# Antibody edits against a glycolipid transfer protein domain

The starting design was an antibody Fv, placed against the glycolipid transfer protein domain-containing protein of Aegilops tauschii subsp. strangulata.

Target: MLEDIGKLPSVDSTITKARAVTVFLYAHTRVLSLMREFLGKDLVRSGITRFATAYLNLESMLDNKKQLQKLFRSDQLDEMGYLKKAKGSEANKTVRSEFFWRGVDIAVKFFEPL

Starting design: VH: QVQLQQSRAELARPGASVKMSCKASGYDFKYYEMQWVKQRPGQALEWIGYILARRNITKNNQKFKDKATLTADKSSSTAYMQLSSLTSDDSAVYYCARIDLLSAYWGQGTTLTVSS VL: DIVLTQSPAILSVTPGDSVSLSCRASQSVSDDLHWYQQRSHESPRLLITYAEILQSGIPSRFSGNGSGTDFTLNINSVETEDFGMYFCQQSNKDSLTFGGGTKLEIK

The two are predicted to dock like this:
């Protein structure tokens, strides 16, 4: 329904935010090392285009939602100072947003049957 | 170990068609885009398009819409590009590449020579 | 289509010099700008993703910066192995484009 679509996170916006979080986590060696401690593994990363393989990245993030939320709330990450910078601040807002995670769940279901 | 093995060099006449291949190994082929890129001698890289085999999605650079046809065979983990109505401008090295969010893997290239 | 304009087209330097290569996009690509090196007769080699993320195995003398439309690849103290072509590439859209390249050559 068009009205219901207006109340749901867009798939495009969700993919964009998920990619930004992933790029932030991998951009800084100290952040990446800490992420690996919290997750016990790497995220699955999508292809370079915005949509074609987004499913893999979104599913990987959804599988690690709790660990990612713990990471972004941790003193260890906060003390590094990256969360005070624009990209880190935006990644932090994204991971803390239940609207974002609802978008991830919807998007994974949208791609999954293929 | 991700590897992309491209088919051997091609020699063709103007007006003909050629079909070159890119065989992937070391990952689940159908879940990742396969890009195709043209490079004439001494010139820049030129994006042709991609194929995502799992969803049978292709996208071509408008310039190559009527020139290049991208297909894939999931069972053999092989991507194909067919170039039609060949001219001397099609003489180039053609690369396949898997270009991910944070990494890139390139084939060794297939040289196409179009001569009369 | 997004056009990527690289400058200069040719950059002649002596080993040990520090240089900056420019890539300008015709419209914003946010941070979706990547840098490749290509030596003669080789496949492209990814150096930097998302404007500033250095790839594993790439020497730290390489760095990148920029956002939006203006991007720079920096090479601090050029070494002889660094001569060759450098391309920027954008992925902001569901289509990719490459810049025209900068040839880094020995003076």
């Amino acid at each position: 329904m068009l009205e219901d679509i207006g109340k749901l996170p867009s798939v495009d916006s969700t993919i964009t935010k998920a990619r930004a979080v992933t790029v932030f986590l991998y951009a800084h060696t100290r952040v990446l090392s800490l992420m690996r401690e919290f997750l016990g593994k790497d995220l699955v990363r999508s292809g370079i285009t915005r949509f074609a393989t987004a499913y893999l990245n979104l599913e990987s993030m959804l599988d690690n939602k709790k660990q990612l939320q713990k990471l972004f709330r941790s003193d260890q990450l906060d003390e590094m100072g990256y969360l005070k910078k624009a990209k880190g601040s935006e990644a932090n807002k994204t991971v803390r947003s239940e609207f974002f995670w609802r978008g991830v769940d919807i998007a994974v279901k949208f791609f999954e049957p293929l | 170990q991700v590897q992309l093995q491209q088919s051997r060099a091609e020699l063709a006449r103007p007006g003909a068609s050629v079909k070159m291949s890119c065989k992937a190994s070391g990952y689940d082929f159908k879940y990742y885009e396969m890009q195709w890129v043209k490079q004439r001698p001494g010139q820049a890289l030129e994006w042709i398009g991609y194929i995502l085999a799992r969803r049978n999605i292709t996208k071509n650079n408008q310039k190559f819409k009527d020139k290049a046809t991208l297909t894939a065979d999931k069972s053999s983990s092989t991507a194909y590009m067919q170039l039609s109505s060949l001219t001397s401008d099609d003489s180039a090295v053609y690369y396949c590449a898997r270009i991910d969010l944070l990494s890139a893997y390139w084939g060794q290239g297939t040289t196409l020579t179009v001569s009369s | 289509d997004i056009v990527l304009t690289q400058s200069p087209a040719i950059l002649s330097v002596t080993p040990g010099d520090s240089v900056s290569l420019s890539c300008r996009a015709s419209q914003s690509v946010s941070d979706d700008l990547h840098w490749y090196q290509q030596r003669s007769h080789e496949s492209p080699r990814l150096l930097i993703t998302y404007a500033e993320i250095l790839q594993s195995g790439i020497p730290s003398r390489f760095s990148g910066n920029g956002s939006g439309t203006d991007f720079t690849l920096n090479i601090n103290s050029v070494e002889t192995e660094d001569f060759g072509m450098y391309f920027c590439q954008q992925s902001n859209k569901d289509s990719l484009t490459f810049g025209g390249g900068t040839k880094l050559e020995i003076k």

All structures and outcomes here were computed predictions, not measurements. Numbering is sequential along each chain. Binder residues are marked VH or VL, and unmarked residues belong to the target.

The Fv sat over the target loop running from L43 to F51. VH I99 and VL H34, S91 and L96 surrounded the target's I48, while VH I99 and VH L101 made backbone hydrogen bonds with I48 and S46, respectively. VH E33 and VH Y50 met T49 and A52. On the flanking helices, VH Y31 and VH Y32 rested against L56, VL Y50 hydrogen-bonded to R19, and VL D31 and VL E52 formed salt bridges with K87.

1. VH R54→H with VH L102→E rendered the binder less sticky toward the target in the prediction. VH R54 had only grazed F111 and E112, whereas VH L102 had lain against Y26 and R45. The variant could not be placed reliably. Putting a charge where leucine had covered an aromatic ring may have been costly, but neither edit was tested alone. The starting design remained the working design.

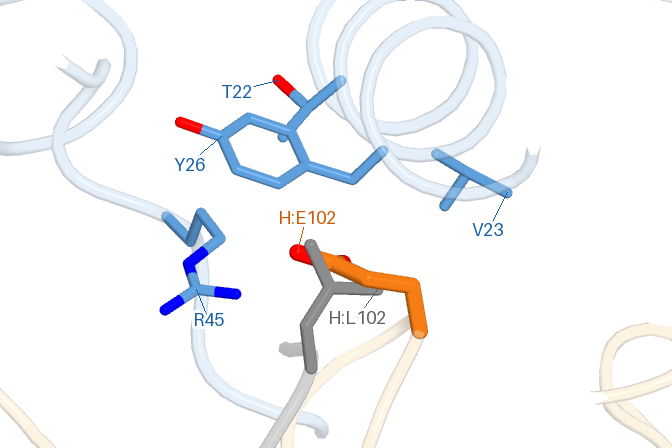
VH L102→E beside target T22, V23, Y26 and R45, with the old side chain gray, the new one orange and target residues blue. Each close-up shows one of several predicted models, with close polar atoms joined by dashes; some don't hold up in repeat predictions, and the text doesn't count them.

2. VL D94→M was predicted to be a probable impairment. The aspartate in CDR-L3 had made only glancing contact with T49 and R50. No dependable binding arrangement emerged with methionine, so the contacts did not explain the loss. The edit was dropped.

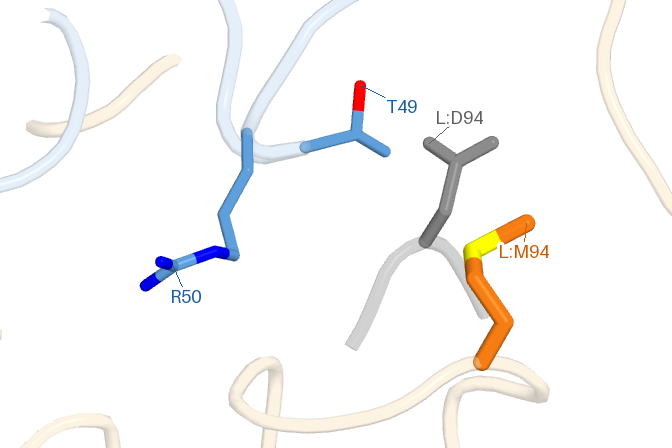
VL D94→M near target T49 and R50, with the variant laid onto the earlier design's pose.

3. For VH Y50→S, binding was expected to hold about level. The CDR-H2 tyrosine had covered T49 and A52, while serine touched F51. VH E33 gained hydrogen bonds to T53, but VH Y31 and VH Y32 left L56. Gains and losses may have cancelled, suggesting that the large ring was dispensable. The working design stayed unchanged.

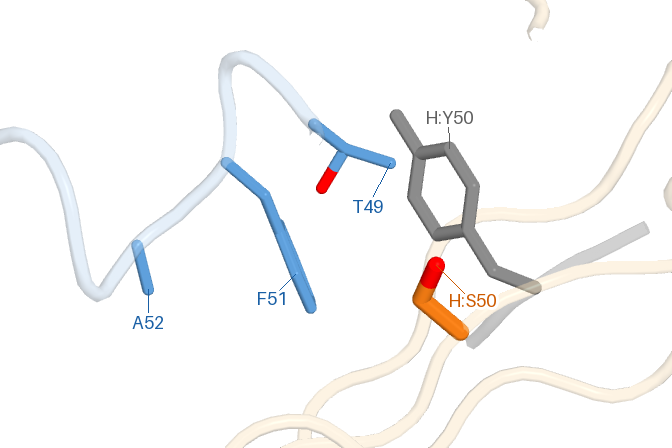
VH Y50→S with target T49, F51 and A52.

4. For predicted binding, VH Y31→L with VH Y50→Q was beneficial. VH Y31 had leaned on L56, whereas leucine only brushed T53 and L56. Glutamine kept contact with T49, added a hydrogen bond to it, and traded A52 for F51. VH Y32 moved from L56 to R45, and VH E33 switched its hydrogen bond from T49 to the A52 backbone. A slimmer polar side chain plausibly suited the loop, though this design could not separate the edits. Both were kept.

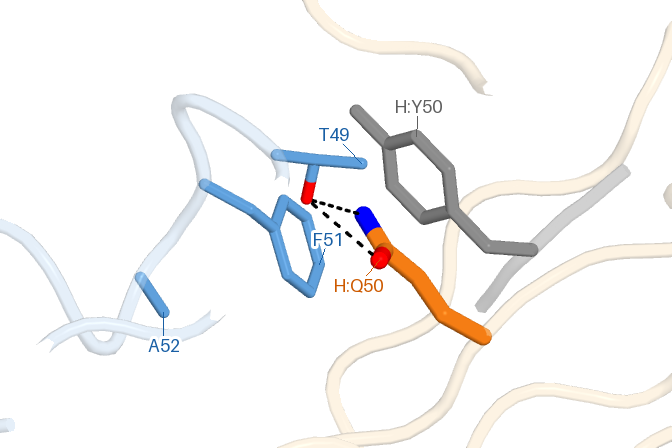
VH Y50→Q with target T49, F51 and A52.

5. VL D94→W made the modelled binder far stickier toward the target. Where aspartate had hardly reached T49 and R50, tryptophan lay against T49 and F51. Its broad, rigid ring probably covered this patch in a way that neither aspartate nor flexible methionine could. Elsewhere, VH Y32 gained contact with V44 and a hydrogen bond to the R45 backbone, and VH D100 met R45, although VH E33 lost bonds to the A52 and T53 backbones. The edit joined the working design.

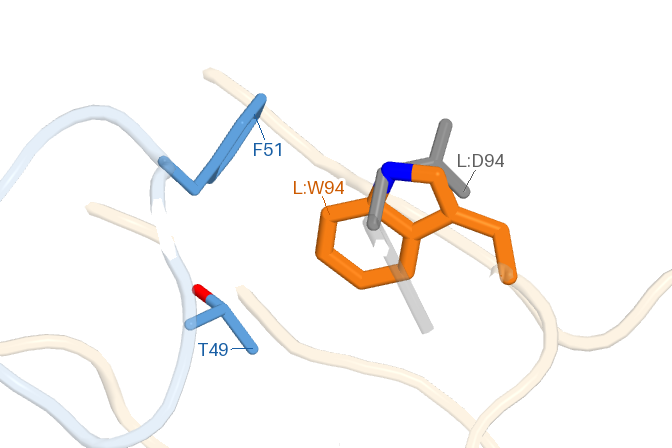
VL D94→W with target T49 and F51, the old binder laid onto the new pose.

6. VH Y32→E with VL S91→R was computed to be a large impairment. The tyrosine had held V44 and R45, and the serine had touched I48 and hydrogen-bonded to its backbone. The variant's placement was uncertain. Losing the ring or crowding hydrophobic I48 with a long, charged arginine could each have been responsible. Neither edit was kept.

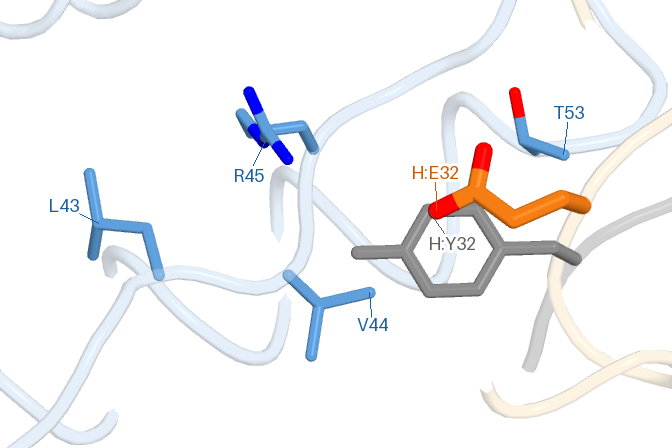
VH Y32→E with target L43, V44, R45 and T53.

7. For VH I99→L, binding was expected to fall sharply. Like isoleucine, leucine at this CDR-H3 position contacted I48, and it also made a backbone hydrogen bond there. However, VH L31 and VH Y32 lost V44, and VH Y32 lost its bond to R45, while VH E33 regained bonds to A52 and T53. Moving the side chain's branch point may have shifted how the whole loop was seated. Isoleucine stayed.

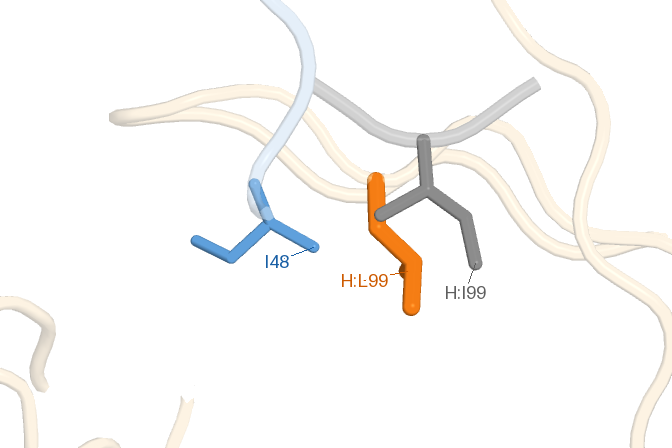
VH I99→L with target I48.

8. For modelled binding, VL Y50→E with VL S91→I was very harmful. The CDR-L2 tyrosine had rested against R19 and I48 and bonded to the G47 and I48 backbones, and the serine had also bonded to I48. No trustworthy complex was obtained. Both edits removed a hydroxyl beside the loop backbone, a plausible cost, but their shares were unknown. Both were discarded.

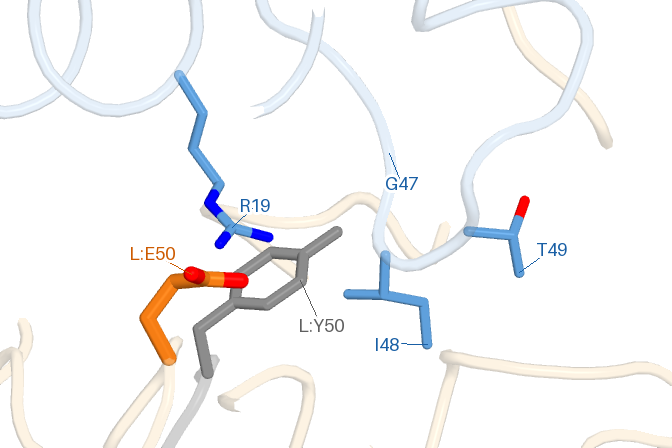
VL Y50→E with target R19, G47, I48 and T49, the variant laid onto the earlier design's pose.

9. VH E33→H left the binder far less sticky in the prediction. Histidine kept glutamate's contact with T53 and added a hydrogen bond to S46, which its CDR-H1 neighbours also engaged. Meanwhile, VH I57 and VH K59 lost F51, and VH L101 lost V23. The new polar contacts apparently did not repay the lost hydrophobic ones. Glutamate was retained.

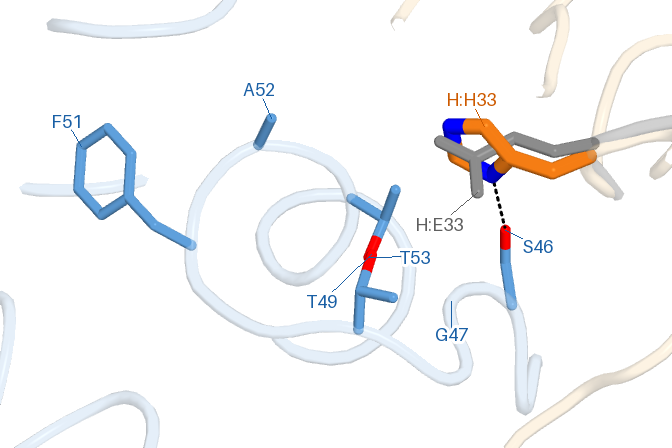
VH E33→H with target S46, G47, T49, F51, A52 and T53.

10. VH D100→E with VL T49→S was a probable impairment, as modelled. The longer glutamate kept aspartate's contact with R45 and added a salt bridge to it. The framework threonine had skimmed I48, whereas serine made no consistent contact, and VH K59 lost F51. The cause could not be assigned to either edit, but a new salt bridge was no guarantee of improvement. The pair was dropped.

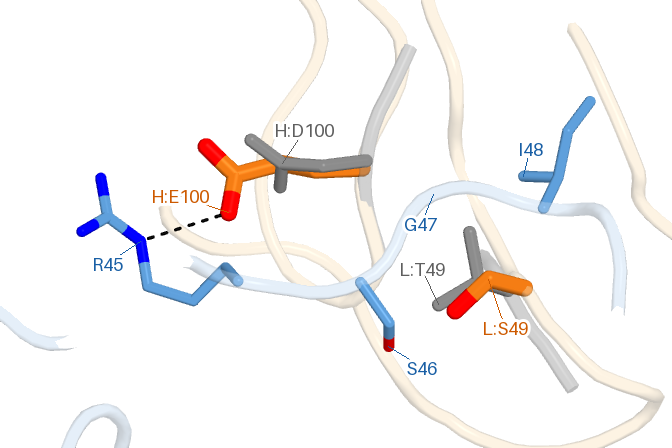
VH D100→E and VL T49→S with target R45, S46, G47 and I48.

11. For VH R55→K, binding was expected to stay about the same. Lysine preserved arginine's contact with L114 but lost the hydrogen bond to its backbone, and VH L101 lost V23. This CDR-H2 site seemed to accept either long, positive side chain. The working design kept arginine.

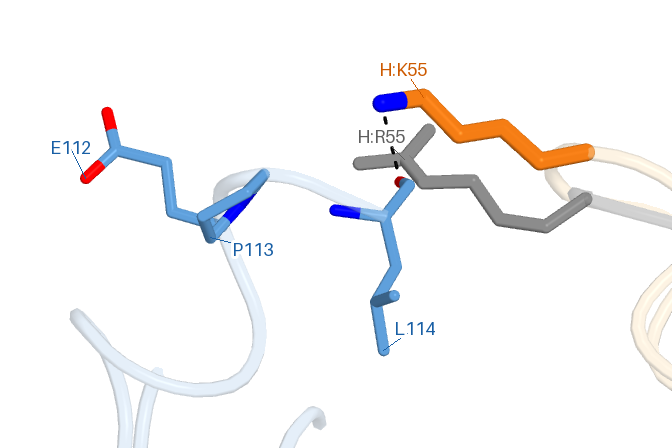
VH R55→K with target E112, P113 and L114.

12. For computed binding, VH L101→V was beneficial. Both residues touched R19 and V23 and made the backbone hydrogen bond with S46, while VL D31 lost a salt bridge to R19. These contacts did not explain the gain, although a compact, β-branched valine might have steadied CDR-H3. The edit was carried forward.

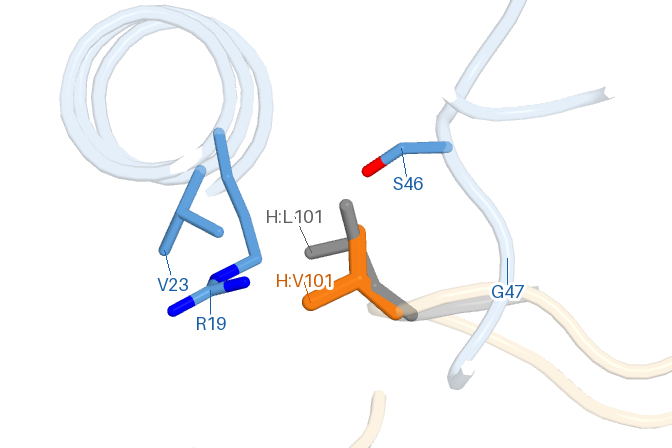
VH L101→V with target R19, V23, S46 and G47.

13. VH L52→F rendered the modelled binder about as sticky as before. Phenylalanine covered A52 and L56, as leucine had. VH Q50 gained a hydrogen bond to T49, but VH R54 lost L56 and its salt bridge with E59. The larger hydrophobic group seemed to redistribute contacts without net benefit, and leucine stayed.

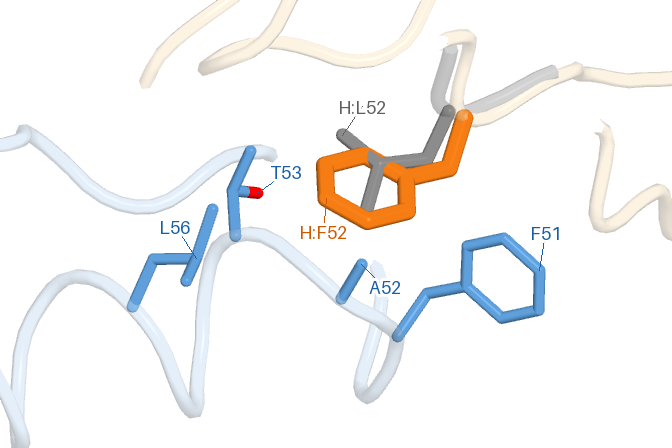
VH L52→F with target F51, A52, T53 and L56.

14. VH R55→K, now alongside VH V101, was predicted to be a probable wash. This time lysine kept both the L114 contact and the backbone hydrogen bond, and it also reached F111, while VL S91 lost contact with I48. Similar outcomes with and without the L114 bond suggested that it mattered little. The edit was not adopted.

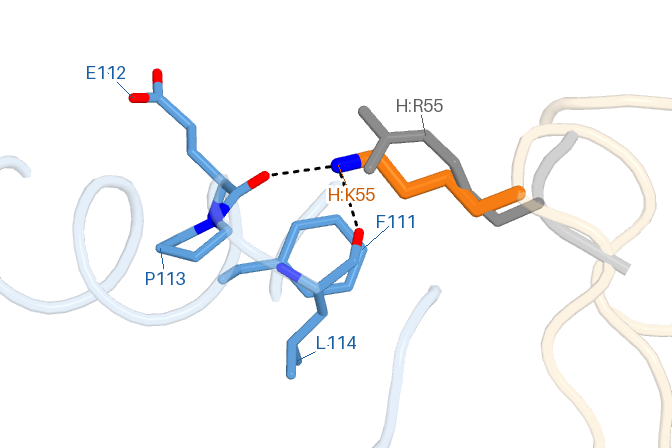
VH R55→K with target F111, E112, P113 and L114.

15. For VH Y32→V with VL Q89→M, binding was expected to fall steeply. Valine gave up tyrosine's hold on V44 and R45 and merely brushed T53. At VL position 89, both side chains only grazed I48. VH L52 and VH R54 also lost L56, and the E59 salt bridge disappeared. Losing the tyrosine looked the likelier cause, though it was never tested alone. Both edits were dropped.

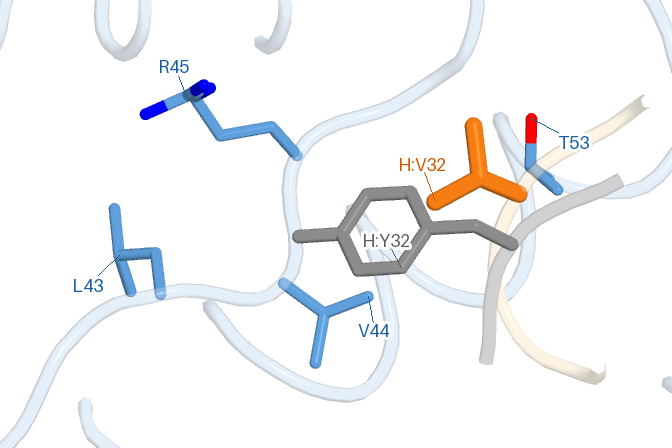
VH Y32→V with target L43, V44, R45 and T53.

16. For predicted binding, VH Q50→Y was very harmful. Glutamine by now touched T49 and F51 only lightly, while the restored tyrosine pressed against T49 and A52. VH E33 switched a hydrogen bond from T53 to T49, VH L31 met L56, and VL L96 lost T49. The bulky ring appeared to push the interface back toward its starting arrangement. This single reversal supported glutamine's value in the working design, and glutamine stayed.

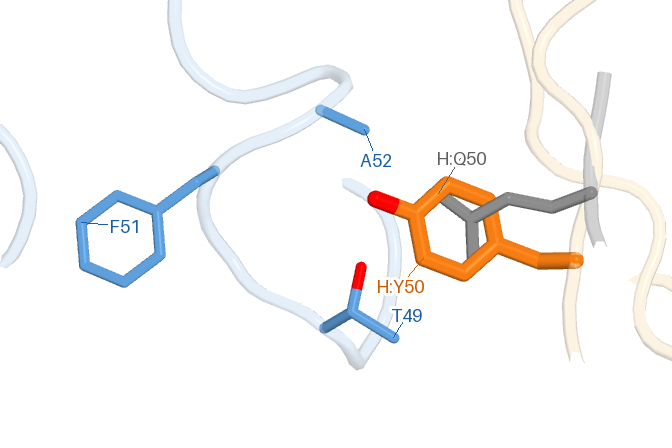
VH Q50→Y with target T49, F51 and A52.

The best overall was design 12, carrying VH Y31→L, VH Y50→Q, VH L101→V and VL D94→W. Its interface was confidently modelled, and it was predicted to bind far better than the start.

Final design: VH: QVQLQQSRAELARPGASVKMSCKASGYDFKLYEMQWVKQRPGQALEWIGQILARRNITKNNQKFKDKATLTADKSSSTAYMQLSSLTSDDSAVYYCARIDVLSAYWGQGTTLTVSS VL: DIVLTQSPAILSVTPGDSVSLSCRASQSVSDDLHWYQQRSHESPRLLITYAEILQSGIPSRFSGNGSGTDFTLNINSVETEDFGMYFCQQSNKWSLTFGGGTKLEIK

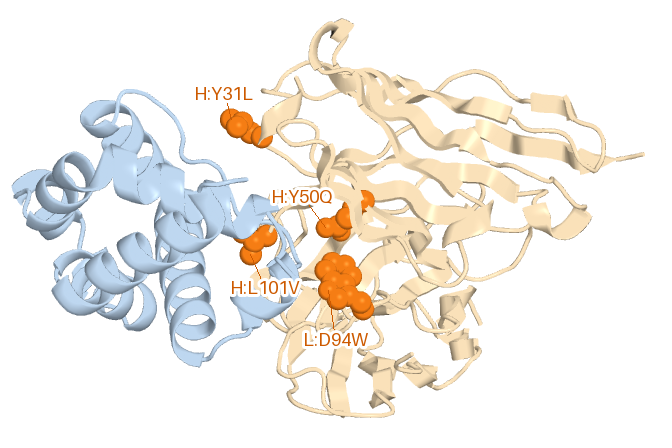
The whole final complex, with the target pale blue, the binder pale orange and side chains that differ from the start as orange spheres.

The predictions favored a binder that enclosed the target loop from V44 to F51, covering its hydrophobic side chains and hydrogen-bonding to its backbone. Single edits supported tryptophan at VL 94 against T49 and F51, isoleucine over leucine at VH 99 against I48, and valine over leucine at VH 101 beside R19 and V23. They also favored glutamine over tyrosine at VH 50, and glutamate over histidine at VH 33 beside T53.

Paired edits suggested, less firmly, keeping tyrosines at VH 32 and VL 50, a small serine at VL 91 and a hydrophobic leucine at VH 102. The separate worth of VH L31 remained unknown. VH 52 tolerated a larger hydrophobic residue, and VH 55 accepted either arginine or lysine. The predictions argued against placing new charges beside I48, V44 or Y26, and against gaining a polar bond at the expense of the existing hold on V44 or F51.